The binder, a helical miniprotein of 63 residues, covered a patch of helices and loops on a TetR family transcriptional regulator. This surface offered aromatic rings, charged side chains and exposed backbone.

Target sequence: MEMQKQDRRIRKTQKLLKESLLELMVKKDFKNISVKDITELADLNRGTFYLHYADTYSLLQEMESEVLSDFQDMVSNCRYAFKKDSLLPVVIPIIQYIEENKKICKILFENSSSNDFVNRFHMLVLKNGTAIIKEQYPDAKEVTMNYFLEFITYGLTGVLKQWVDTDMQQPKEEVAEFVDKVVMGTAKKLLAV

Starting binder sequence: SIVEALKEYKEFLLKKAHFLQDIADDLAEYSDDDDLVDDFNAFLDDHWDYYEAVVHAYYDAKQ

Here is the predicted structure of the unmutated complex.
Amino acid sequence: MEMQKQDRRIRKTQKLLKESLLELMVKKDFKNISVKDITELADLNRGTFYLHYADTYSLLQEMESEVLSDFQDMVSNCRYAFKKDSLLPVVIPIIQYIEENKKICKILFENSSSNDFVNRFHMLVLKNGTAIIKEQYPDAKEVTMNYFLEFITYGLTGVLKQWVDTDMQQPKEEVAEFVDKVVMGTAKKLLAV
Amino acid sequence: SIVEALKEYKEFLLKKAHFLQDIADDLAEYSDDDDLVDDFNAFLDDHWDYYEAVVHAYYDAKQ
Repeated sequence: MEMQKQDRRIRKTQKLLKESLLELMVKKDFKNISVKDITELADLNRGTFYLHYADTYSLLQEMESEVLSDFQDMVSNCRYAFKKDSLLPVVIPIIQYIEENKKICKILFENSSSNDFVNRFHMLVLKNGTAIIKEQYPDAKEVTMNYFLEFITYGLTGVLKQWVDTDMQQPKEEVAEFVDKVVMGTAKKLLAV
Repeated sequence: SIVEALKEYKEFLLKKAHFLQDIADDLAEYSDDDDLVDDFNAFLDDHWDYYEAVVHAYYDAKQ
């Protein structure tokens, strides 16, 4: 159908622009990347870029939002499989996504000055972690729950950032097990009545 | 504020750039004067460069 073909062409063009920006960001700081740099690499004219994005910041912002949306979708899909004594069904898909998308995740965790990706990731973890842990420990004191969630959210964000910043030297399984043990072990100790 | 002024100016330049791009597309399709087409495309390219400079000024002021 004409609408499906037009949508596919739009997605193909946007994908090409995103891939081109990503390749350029490996080589130079985002602030030094022009639309001309992106379109020359993509073999497109500048007018084509501006049909899709107002500027390079808008393109990067959409790429960041897509990664965060992918994280949210994974959490939503895995929540049904959640077990009382383990976060691994949720944590493993997220960590595997980061490993499989190393190039973009490394850039986004390392350089978020314009759109604050790390803060948006932190807020996503806090929101979803709150929902999951409150279901597990509905009788926990609210002040203890709030301190626990902030502590674990900052800690989890820091662990993932460090793993990405050190080029993922530790196997993903070790990182996932660490996260699961710390979160579930601490929750049991502090939140069980 | 200067941030609001830069935002309005950026949006104005973007609208103008799209209008100029439409003219460039029409010239490429209907004109047989290659020098005119090339000169207008160079003019449009300069406009996009200027717009991008204003975009950077806006985001620098926003910080």

The binder's second helix made most of the contacts, placing acidic residues around target Arg46 and rings against target Tyr50 and Tyr57, while its first helix touched target Tyr50 and Ala54. All structures and binding effects described here were computed rather than measured. Each mutant was built from, and compared with, the best design so far, termed the parent sequence.

## Mutant 1

In the binder, His56→Glu/Tyr59→His replaced two rings that lay against target Tyr57, His56 also hydrogen bonding to it. As modeled, the pair appeared to impair binding and was dropped. His59 still touched Tyr57 and bonded to target Asp55, but Glu56 made no lasting contact and binder Val55 left Tyr57. Poorer coverage of that tyrosine was the likely cost.

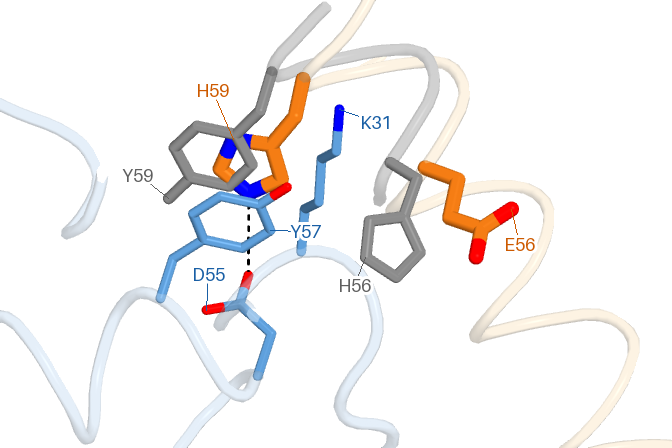
His56→Glu/Tyr59→His, with old side chains in gray, new ones in orange, and target Lys31, Asp55 and Tyr57 in blue. Each close-up shows one of several predicted models, with close polar atoms joined by dashes; the text follows the consensus of the predictions, so the two can differ.

## Mutant 2

Tyr51→Arg/His56→Arg replaced a tyrosine touching target Tyr50 and bonded to the Ala54 backbone, along with the histidine at target Tyr57. The change increased predicted affinity, and this mutant became the parent sequence. Arg51 kept the Ala54 bond, while Arg56 bonded to the backbone of target Lys31 and Ile33. Arginine's reach and multiple hydrogen bond donors probably suited this loop.

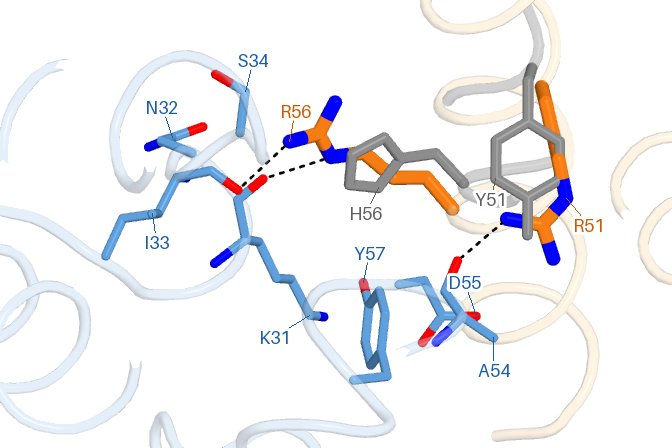
Tyr51→Arg/His56→Arg with target Lys31, Ile33, Ala54 and Tyr57.

## Mutant 3

Arg51→Lys/Glu52→Gln altered the partner of target Ala54 and a glutamate that touched target Ser34, bonded to the Val35 backbone and paired with Arg46. Predicted recognition was far poorer than in the parent sequence. No reliable pose emerged, so contacts could not explain the decline.

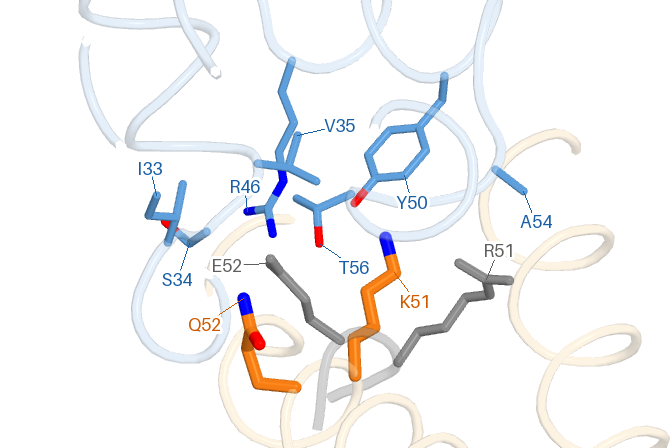
Arg51→Lys/Glu52→Gln laid onto the parent pose, with target Val35, Arg46 and Ala54.

## Mutant 4

Lys16→Leu/Trp48→Met changed a lysine without steady target contact and a tryptophan resting on target Arg46 and Tyr50. In the model, the substitutions appeared to enhance binding, and both were kept. Met48 preserved those contacts, while Leu16 stayed off the target. Binder Leu14 reached Tyr50, and a salt bridge to Arg46 passed from binder Glu52 to Asp45. Flexible methionine may have eased packing, although leucine could also have stabilized the first helix.

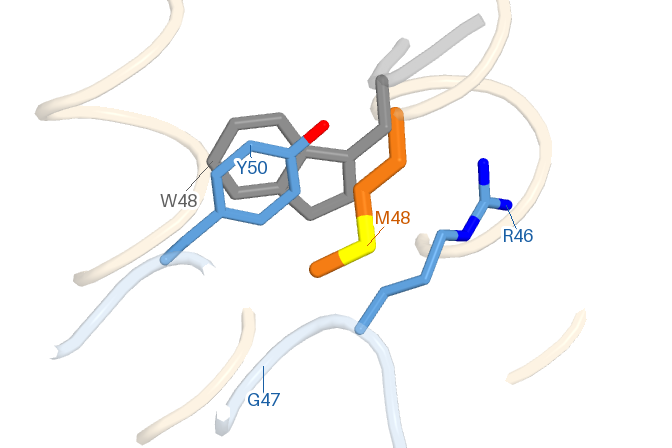
Trp48→Met beside target Arg46, Gly47 and Tyr50.

## Mutant 5

Asp45→Gly/Asp49→Ser replaced both binder carboxylates that formed salt bridges with target Arg46. The change sharply decreased predicted affinity, and the binder could not be placed with confidence. Lost charge pairing was a plausible cause, as was glycine's tendency to loosen helices.

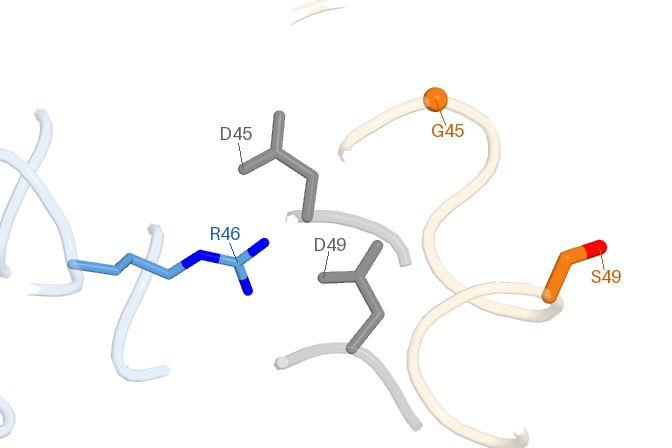
Asp45→Gly/Asp49→Ser laid onto the parent pose near target Arg46.

## Mutant 6

Met48→Leu/Val55→Ala changed the methionine on target Arg46 and Tyr50 and the valine on target Asp55 and Tyr57. Modeled recognition fell far below that of the parent sequence. Leu48 retained both partners, but Ala55 only grazed Asp55. New contacts from binder Lys10 and Tyr59 to Asp55 apparently could not replace the valine's bulk.

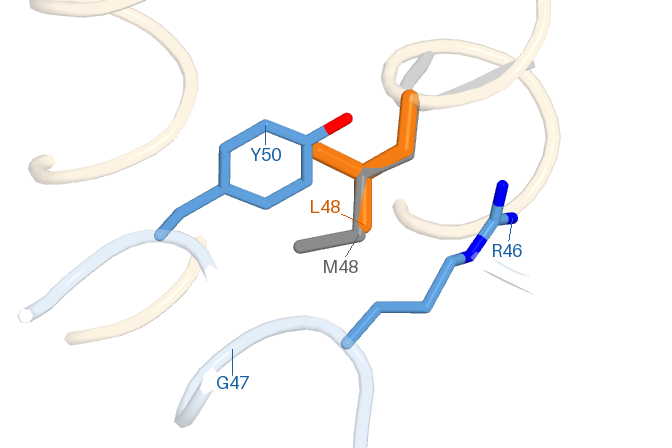
Met48→Leu with target Arg46, Gly47 and Tyr50.

## Mutant 7

Arg51→Ile/Arg56→Trp replaced one arginine bonded to the target Ala54 backbone and another that, in this parent, only brushed target Lys31 and Tyr57. The modeled pair appeared to impair binding severely, leaving no trustworthy pose to interpret. Isoleucine's inability to donate a side-chain hydrogen bond may have contributed.

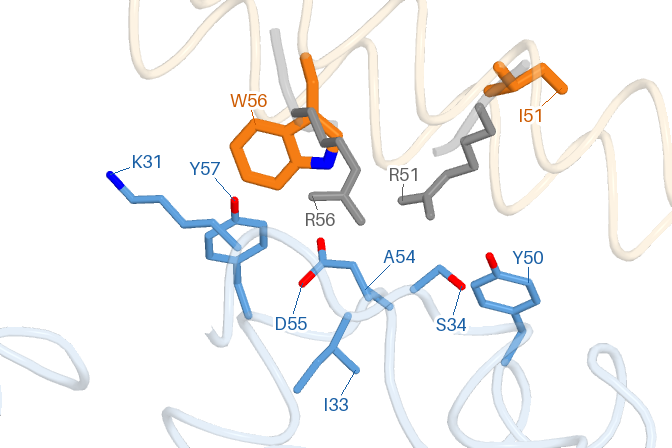
Arg51→Ile/Arg56→Trp superimposed on the parent pose, with target Lys31, Ala54 and Tyr57.

## Mutant 8

Ala17→Val/Arg51→Lys enlarged an alanine lacking steady contact and exchanged the arginine at target Ala54. Predicted affinity was essentially unaltered, and the parent sequence stood. Lys51 maintained the backbone bond, and both new residues touched target Tyr50. Lysine thus seemed tolerable, casting suspicion on Glu52→Gln in mutant 3.

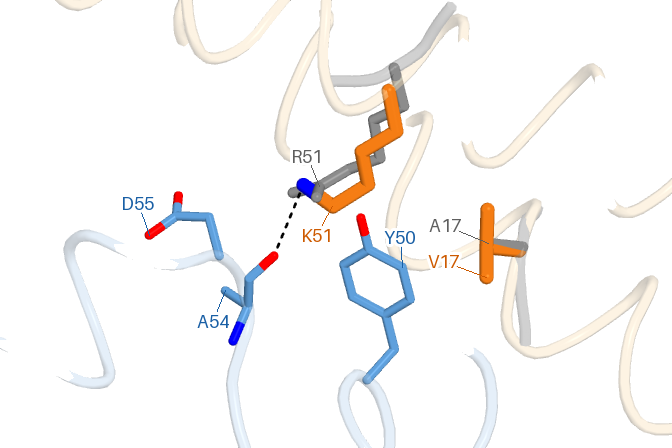
Ala17→Val/Arg51→Lys beside target Tyr50, Ala54 and Asp55.

## Mutant 9

His18→Leu/Glu52→Gln changed the histidine on target Tyr50 and the glutamate at target Ser34 and Val35. Computed recognition was much poorer than in the parent sequence, and the pose was uncertain. Both mutants carrying Gln52 had now fared badly, suggesting a need for the carboxylate, although neither isolated that substitution.

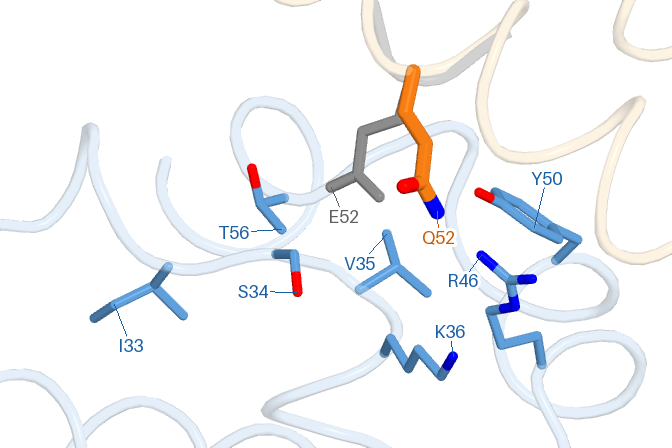
Glu52→Gln laid onto the parent pose, with target Ser34, Val35 and Arg46.

## Mutant 10

Arg56→Phe/Tyr59→Glu replaced the arginine skimming target Lys31 and Tyr57 and the tyrosine lying against Tyr57. When modeled, the pair appeared to weaken binding greatly. Both new residues touched Tyr57, so the contacts offered little explanation. Repulsion between binder Glu59 and nearby target Asp55 was one possibility.

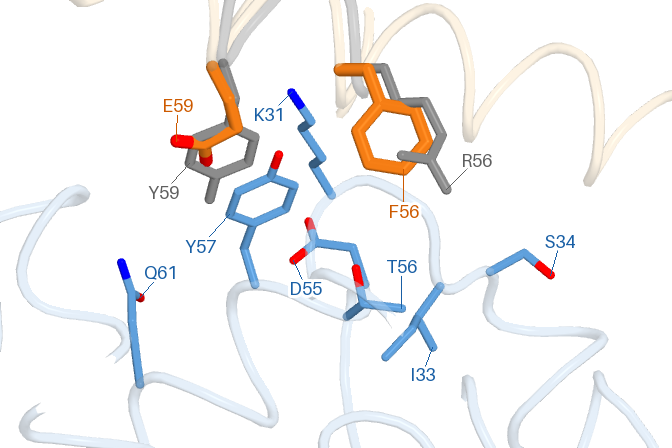
Arg56→Phe/Tyr59→Glu with target Lys31, Asp55 and Tyr57.

## Mutant 11

Ala17→Thr/Met48→Tyr changed the alanine that lay clear of the target and the methionine on target Arg46 and Tyr50. The change raised predicted affinity, and both substitutions were carried forward. Tyr48 kept both contacts and bonded to the target Gly47 backbone, while Thr17 took over packing against Tyr50 from binder Leu14 and His18. A ring bearing a hydroxyl plausibly suited this partly polar site, though either substitution could have supplied the gain.

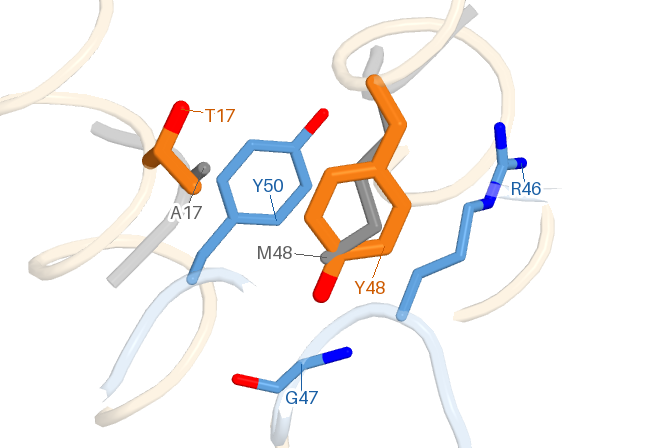
Ala17→Thr/Met48→Tyr beside target Arg46, Gly47 and Tyr50.

## Mutant 12

Leu14→Tyr/Tyr48→Asn replaced the leucine on target Ala54 and the tyrosine spanning target Arg46, Gly47 and Tyr50. Predicted recognition was poorer than in the parent sequence. Tyr14 added backbone bonds to target Tyr50 and Tyr53, but Asn48 lacked the Gly47 bond, and binder His18, Asp45 and Arg56 lost hydrogen bonds. These scattered losses probably outweighed the local gain.

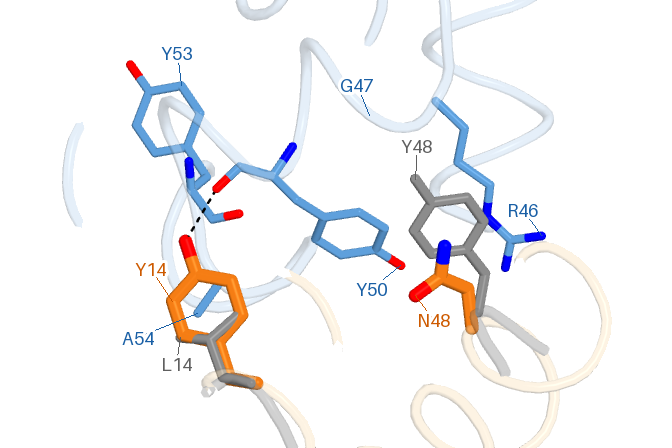
Leu14→Tyr/Tyr48→Asn with target Gly47, Tyr50, Tyr53 and Ala54.

## Mutant 13

Tyr48→Thr/Tyr59→Phe altered the tyrosines at target Gly47 and Tyr57, respectively. In the model, they appeared to impair binding markedly. Phe59 stayed against Tyr57, and Thr48 touched target Tyr50 and bonded to Arg46. However, bonds to the target backbone at Ile33, Gly47 and Tyr50 disappeared, suggesting again that a small residue at position 48 seated the binder less well.

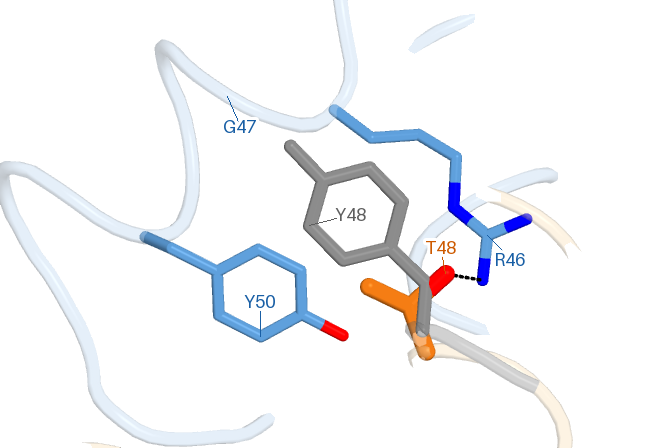
Tyr48→Thr beside target Arg46, Gly47 and Tyr50.

## Mutant 14

Asp45→Leu/Glu52→Asp changed a salt-bridge partner of target Arg46 and the glutamate bonded to the target Val35 backbone. The change greatly lowered predicted affinity. Leu45 scarcely reached Arg46, while Asp52 engaged target Arg46 and Tyr50 instead of Ser34 and Val35. The shorter acid probably could not span that distance, compounding the loss of charge at position 45.

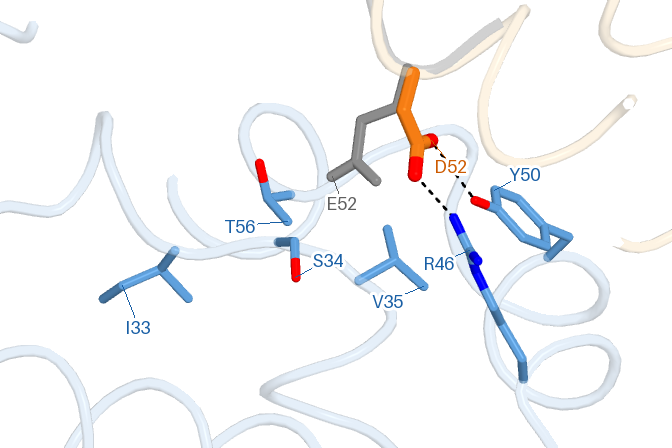
Glu52→Asp with target Ser34, Val35, Arg46 and Tyr50.

## Mutant 15

Tyr48→Met/Tyr59→Leu replaced the ring over target Arg46, Gly47 and Tyr50 and the ring against target Tyr57. Computed recognition was far below that of the parent sequence. Both new residues kept their packing partners, but the Gly47 bond vanished, binder Val55 left Tyr57, and binder Glu52 traded its Val35 bond for target Arg46 and Tyr50. The rings may have held neighboring contacts in register.

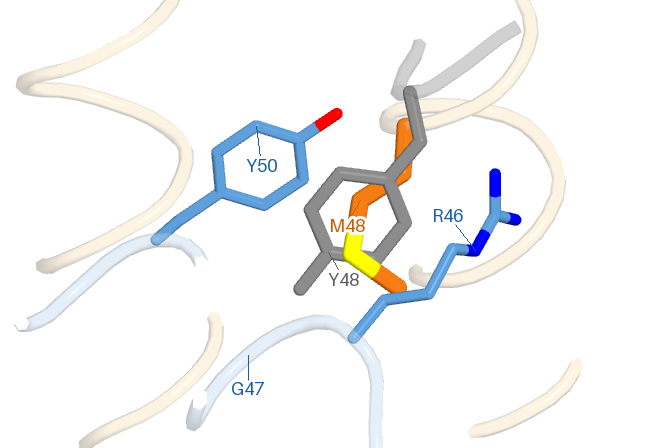
Tyr48→Met beside target Arg46, Gly47 and Tyr50.

## Mutant 16

Arg51→Ala/Val55→His changed the arginine bonded to target Ala54 and the valine on target Asp55 and Tyr57. The modeled pair appeared to reduce binding substantially. Ala51 made no steady contact and His55 touched only Asp55, which binder Tyr59 now also engaged. Losing both the backbone bond and the valine's fit against Tyr57 was the likely cause.

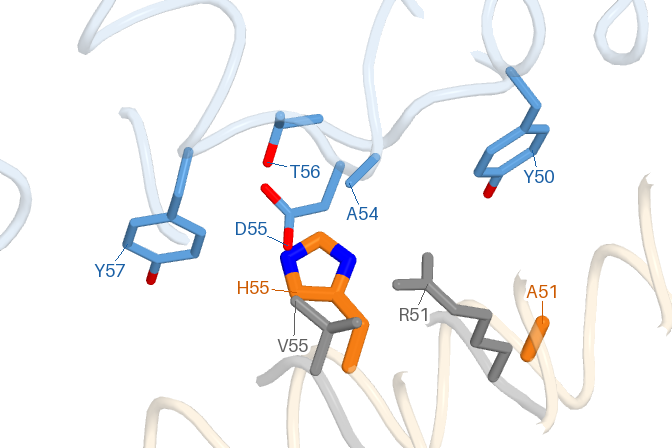
Arg51→Ala/Val55→His with target Ala54, Asp55 and Tyr57.

## Requirements of the target surface

The best design was mutant 11, predicted to bind far better than the starting binder. It carried Lys16→Leu/Ala17→Thr/Trp48→Tyr/Tyr51→Arg/His56→Arg.

Final binder sequence: SIVEALKEYKEFLLKLTHFLQDIADDLAEYSDDDDLVDDFNAFLDDHYDYREAVVRAYYDAKQ

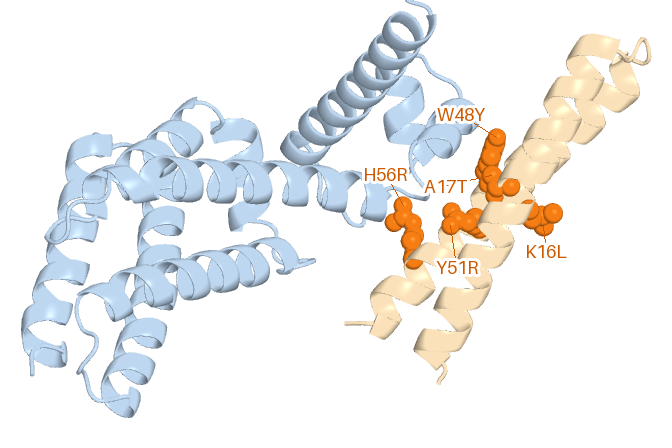
The final complex, with the target in pale blue, the binder in pale orange and substituted side chains as orange spheres.

Because substitutions came in pairs, individual preferences remained inferences. The predictions favored acids at binder positions 45 and 49 for target Arg46, and glutamate at 52 to reach target Val35. They also favored hydrogen bond donors facing exposed target backbone: tyrosine at 48 for Gly47, arginine or perhaps lysine at 51 for Ala54, and arginine at 56 for Lys31 and Ile33. Compact Val55 and aromatic Tyr59 on the binder covered target Tyr57, while binder Thr17, His18 and Tyr48 met target Tyr50. The predictions weighed against neutralizing the acids, shortening Glu52, placing small polar residues at 48, removing the donors at 51 and 56, or replacing Val55 or Tyr59.